# Antibody mutations at the gp17 interface

The target is tail completion protein gp17 from Wohlfahrtiimonas chitiniclastica.

Target sequence: MNQLIFNLFYQDDELKKLLTHKGMPQIFSGGLAPLDGALPYVTWQIISKVPTQTMGNQTKNNRSRIQFDIYSSDERQALQIQKLFNQRLERIGYVLRSAGPMREPETKHYRISQDVSFITGDLYE

Starting antibody Fv, numbered sequentially along each chain: VH: QVQLVQSGAEVKKPGASVKVSCKAFGYTSTFPLIHWVRQAPGQGLEWVGWINLDNGGTRYAQKFQGRVTMTRDTSISTAYMELSRLRSDDTAVYYCARIESILVVALSSWGQGTMVTVSS VL: DIQMTQSPSSVSASVGDRVTIACQASQYINSDVNWYQQRPGKAPQLLIYKASSLQSGVPSRFSGSGSGTDFTLTINSLQPEDFATYYCQQALTLPFTFGGGTKLEIK

All structures and binding changes here are computed, not measured.

## The loops around target E90, R91 and I92

The first variant combines heavy F31L, light A91W and light T93Y. In the starting baseline, heavy F31 rests on target I92, the light A91 backbone hydrogen-bonds to target R91, and light T93 grazes target Q87 and R88.

Predicted binding is about the same, so the baseline stays. In a shifted pose, heavy L31 meets target I119, light W91 lies against target R91, and light Y93 contacts target Q87 and hydrogen-bonds to target E14. Lost polar links to target N61 and R63 may offset these gains.

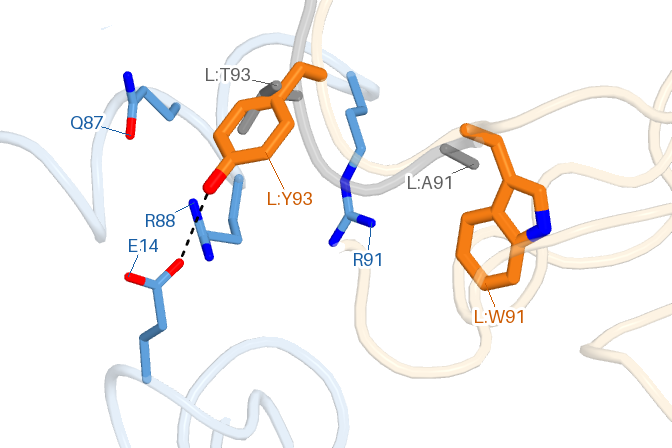
Light T93Y and A91W near target E14, Q87, R88 and R91, with old side chains gray, new ones orange and target residues blue. Here and below, any dashes link polar atoms that lie close in one sampled model; the text follows the consensus of the predictions, so the two can differ.

Heavy I102L changes a CDR3 residue that sits against target L4, I92 and F118. The mutation is predicted to leave binding much as it is, and is not kept. Leucine holds those contacts and adds target T120, suggesting that this hydrophobic patch accepts either isomer.

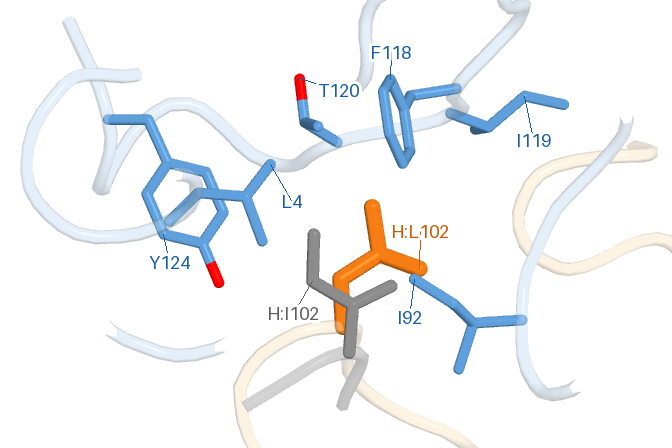
Heavy I102L beside target L4, I92, F118 and T120.

In CDR2, heavy R59K replaces an arginine salt-bridged to target E90. Modelled binding hardly moves, and arginine stays. Lysine lies against the glutamate and preserves the bridge, so either positive side chain seems to serve.

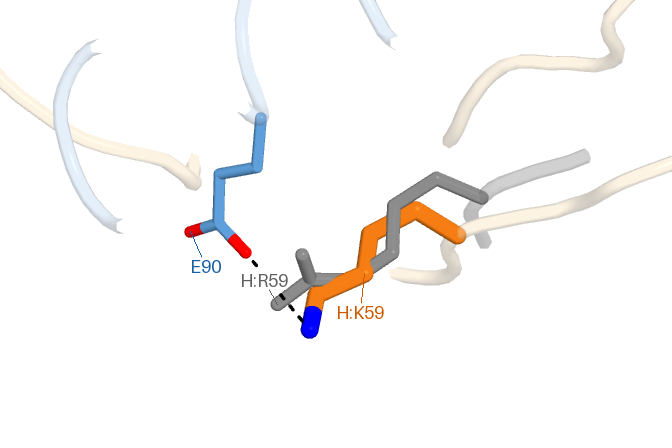
Heavy R59K with target E90.

Light F96M replaces a CDR3 ring that leans on target R91. This is predicted to weaken binding greatly, and is discarded. No reliable pose emerges, leaving the new contacts unknown. A flat, rigid ring may support the arginine in a way that flexible methionine cannot.

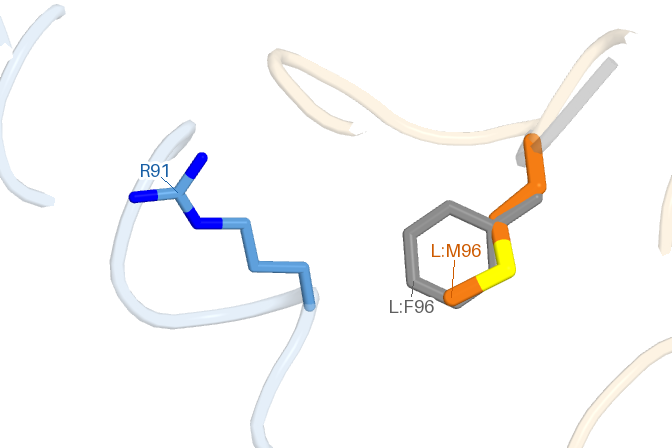
Light F96M with target R91.

## Light CDR1 and CDR3

The next variant pairs light N30S with light L94G. Light N30 hydrogen-bonds to target D12 and touches target D13, while light L94 covers target E90 and R91.

The pair is predicted to weaken binding and is dropped. As the pose moves, serine only brushes target D13 and glycine makes no lasting contact. A new salt bridge from light D32 to target R91 apparently fails to compensate, though either mutation could be responsible.

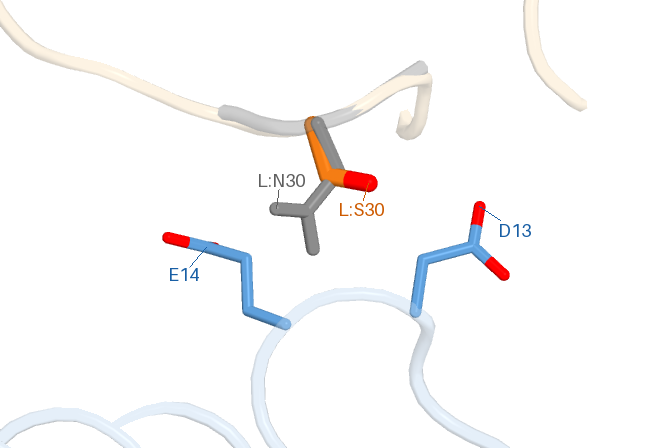
Light N30S near target D13 and E14, with the old binder overlaid on the new pose.

Light N30D with light L94G alters the same baseline contacts, at target D12, D13, E90 and R91. Binding is predicted to weaken sharply, so the baseline stands. There is no dependable pose to inspect. However, only light position 30 differs from the previous variant, which suggests that aspartate is repelled by the acidic stretch of target D12, D13 and E14.

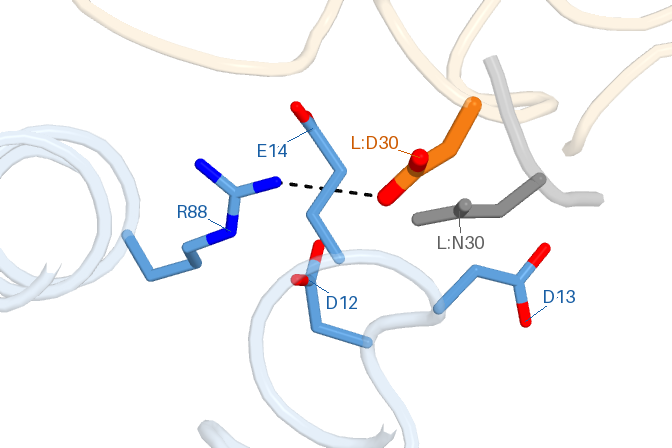
Light N30D with target D12, D13, E14 and R88.

## Heavy CDR1, CDR3 and the light loops

Heavy V105I enlarges a CDR3 side chain that touches target R91. With predicted binding essentially unchanged, valine remains. Isoleucine also reaches target I92, so there seems to be room for an extra carbon but little reward for it.

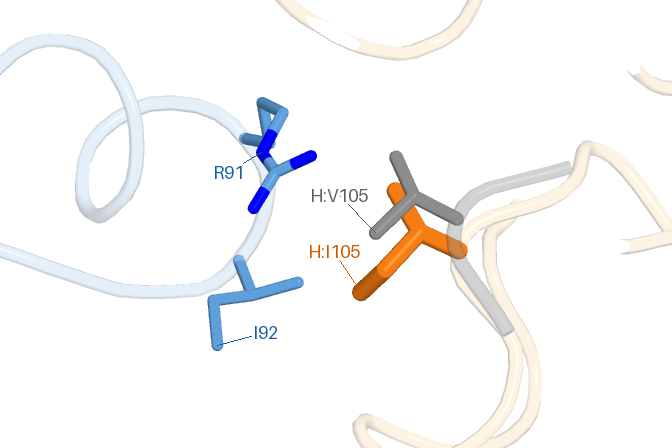
Heavy V105I beside target R91 and I92.

Heavy L33I and light F96Y change residues lying against target I92 and R91, respectively. The prediction is about level with the baseline, and neither is kept. Both new residues retain their partners. Tyrosine preserves the ring that methionine lacks, consistent with an aromatic preference at light position 96.

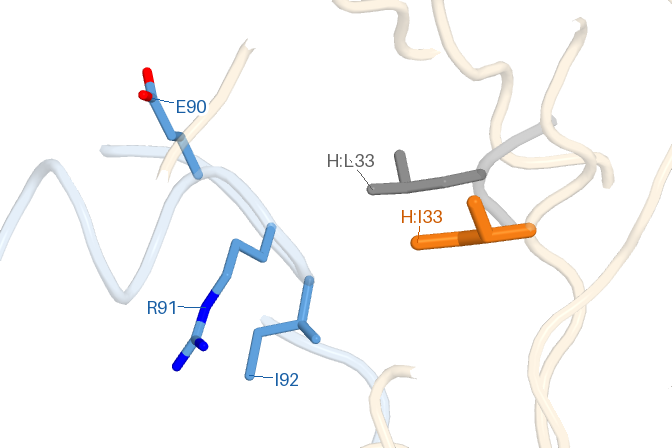
Heavy L33I near target E90, R91 and I92.

Heavy P32Q, heavy I102P and light N30S come together. Heavy P32 skims target I119, heavy I102 contacts target L4, I92 and F118, and light N30 engages target D12 and D13.

The combination is predicted to weaken binding and is set aside. The pose shifts, leaving heavy Q32 and light S30 without stable partners, while heavy P102 trades target F118 for target L123. Losing the asparagine hydrogen bond may matter, as may reshaping loops by removing and adding proline, but these effects cannot be separated.

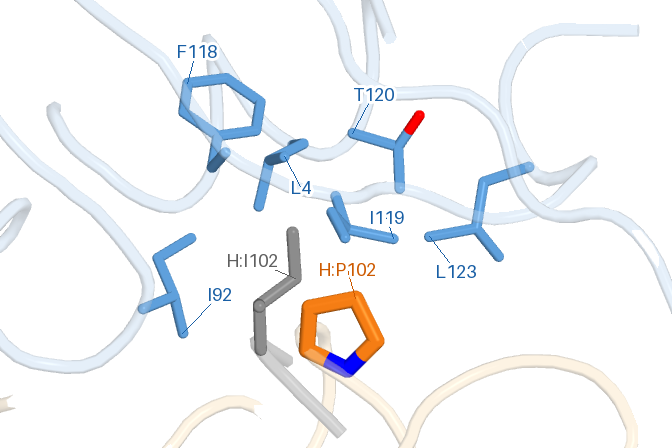
Heavy I102P among target L4, I92, F118 and L123.

Heavy S29M lengthens a CDR1 residue in glancing contact with target T52, N61 and I119. Computed binding stays about the same, and serine is retained. Methionine merely grazes target I119, so this position probably contributes little.

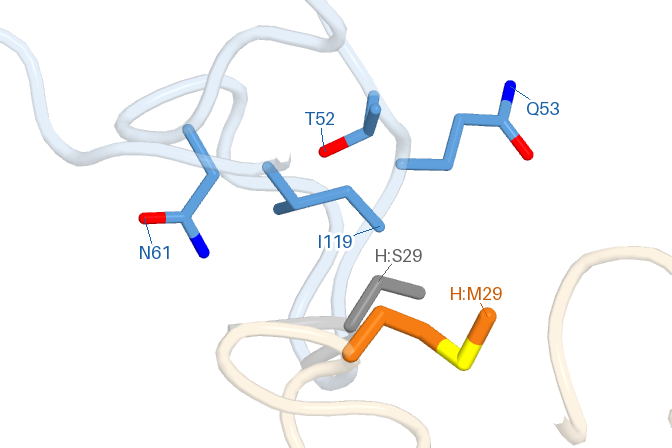
Heavy S29M near target T52, N61 and I119.

## The heavy loops facing target R63, R91 and Y94

Heavy N55D changes a CDR2 asparagine that has no consistent contact with the target. It is predicted to strengthen binding and becomes the baseline.

The aspartate forms a salt bridge with target R63 and a hydrogen bond to target Y94. The pose shifts, bringing heavy W50 against target Y94 and heavy A24 and L53 against target M55, while heavy D54 loses its own bridge to target R63. Because aspartate and asparagine are similar in size, charge is the likely cause.

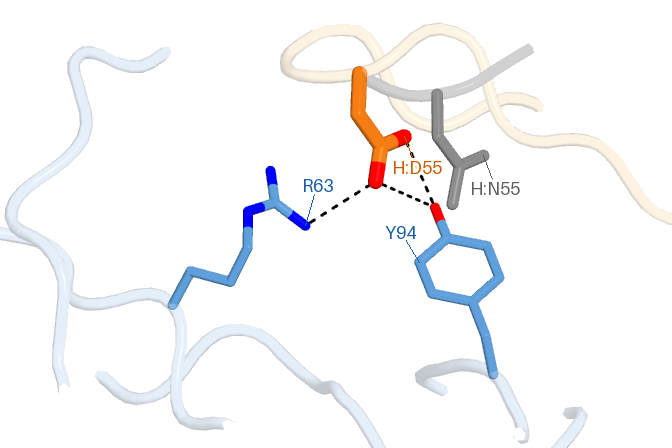
Heavy N55D with target R63 and Y94.

Heavy F31D and heavy I99Y follow. In this baseline, heavy F31 lies against target I92 and I119, and heavy I99 in CDR3 has no settled partner. Together they are predicted to strengthen binding, and both carry forward.

Heavy Y99 hydrogen-bonds to the backbone of target R91, whereas heavy D31 makes no steady contact. Elsewhere, light D32 gains a salt bridge to target R88, and heavy I102 leaves target L8 and F118. The reach of the tyrosine hydroxyl is a plausible explanation, although neither mutation is tested alone.

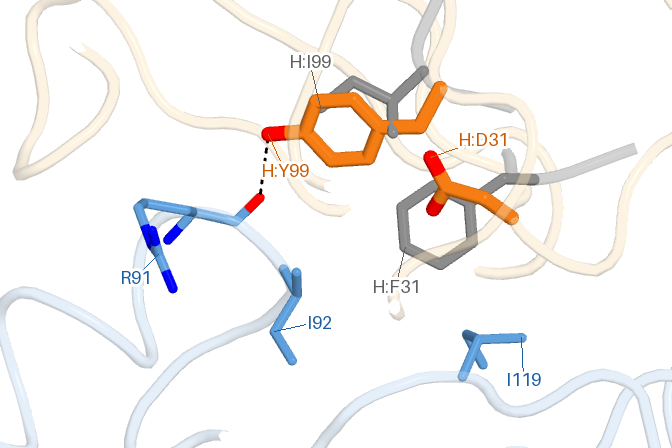
Heavy F31D and I99Y near target R91, I92 and I119.

The next variant combines heavy L33Q with the reversion heavy D55N. Heavy L33 touches target I92, and heavy D55 hydrogen-bonds to target Y94. The variant is predicted to weaken binding substantially and is rejected.

Heavy Q33 now bonds to the target R91 backbone, while heavy Y99 loses that bond and heavy I102 leaves target I92. Heavy N55 only skims target R63 and Y94. Removing the charge probably costs something, and a polar glutamine may also disturb the hydrophobic cluster.

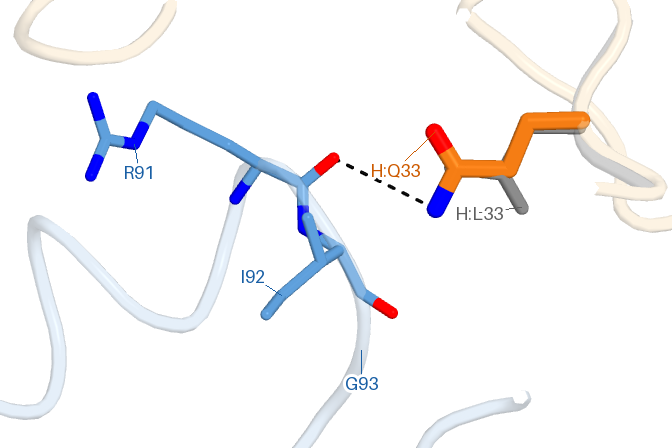
Heavy L33Q beside target R91, I92 and G93.

Heavy I34T, N52D and G57P are introduced together. Heavy I34 has no persistent target contact, heavy N52 brushes target I119, and heavy G57 brushes target Y94. Binding is predicted to strengthen, and all three join the baseline.

Heavy D52 salt-bridges to target R63, and heavy D54 and D55 settle against the same arginine. Heavy P57 rests on target Y94 as heavy W50 leaves it, while heavy T34 still has no partner. An acidic pocket for the arginine and a proline ring against the tyrosine could both help, but their shares are unknown.

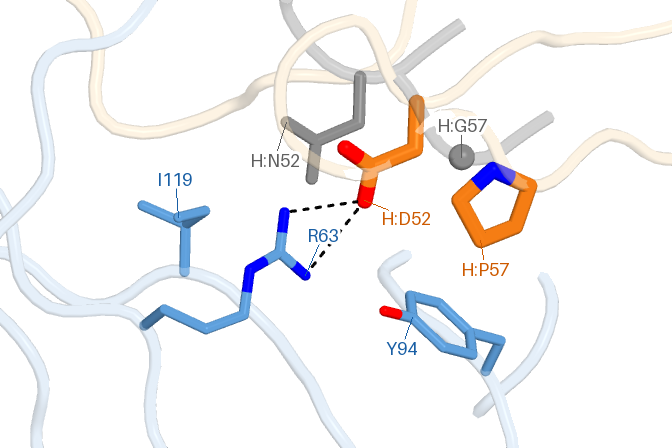
Heavy N52D and G57P with target R63, Y94 and I119.

Heavy Y27H and heavy Y99W replace two tyrosines. The first lightly touches target G56 and N57, and the second hydrogen-bonds to the target R91 backbone. These mutations are predicted to weaken binding, so both tyrosines stay.

Heavy H27 remains peripheral, near target M55 and Q58. Heavy W99 presses against target R91 and I92 without the hydrogen bond. Bulk may be a poor substitute for that bond, though an effect of the histidine cannot be excluded.

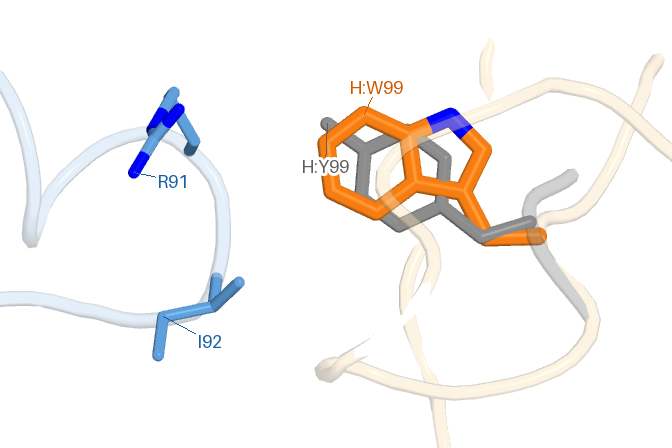
Heavy Y99W beside target R91 and I92.

## The whole interface

The best design carries heavy F31D, I34T, N52D, N55D, G57P and I99Y, with the light chain unchanged. Together these are predicted to strengthen binding greatly over the start, and the interface is modelled with confidence.

Final sequences: VH: QVQLVQSGAEVKKPGASVKVSCKAFGYTSTDPLTHWVRQAPGQGLEWVGWIDLDDGPTRYAQKFQGRVTMTRDTSISTAYMELSRLRSDDTAVYYCARYESILVVALSSWGQGTMVTVSS VL: DIQMTQSPSSVSASVGDRVTIACQASQYINSDVNWYQQRPGKAPQLLIYKASSLQSGVPSRFSGSGSGTDFTLTINSLQPEDFATYYCQQALTLPFTFGGGTKLEIK

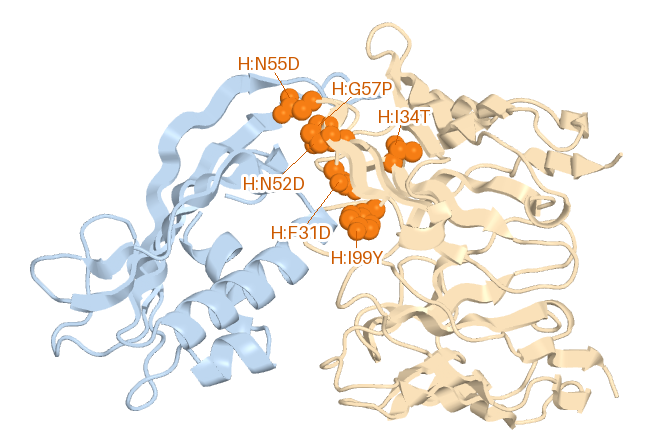
The final complex, with the target pale blue, the binder pale orange and side chains that differ from the start as orange spheres.

The predictions favor a binder that surrounds target R63 with aspartates at heavy 52, 54 and 55, and meets target Y94 with heavy D55 and P57. At target R91, they favor an aromatic ring at light 96, nonpolar support from light L94 and heavy V105, and a bond from heavy Y99 to the target backbone. Aliphatic side chains suit heavy 33 against target I92 and heavy 102 against target L4 and I92. Arginine or lysine at heavy 59 suits target E90, and asparagine at light 30 suits target D12.

The clearest things to avoid are methionine at light 96 and a negative charge at light 30. The predictions also caution against serine at light 30, glycine at light 94, glutamine at heavy 33, proline at heavy 102 and tryptophan at heavy 99, although each appears only alongside other mutations.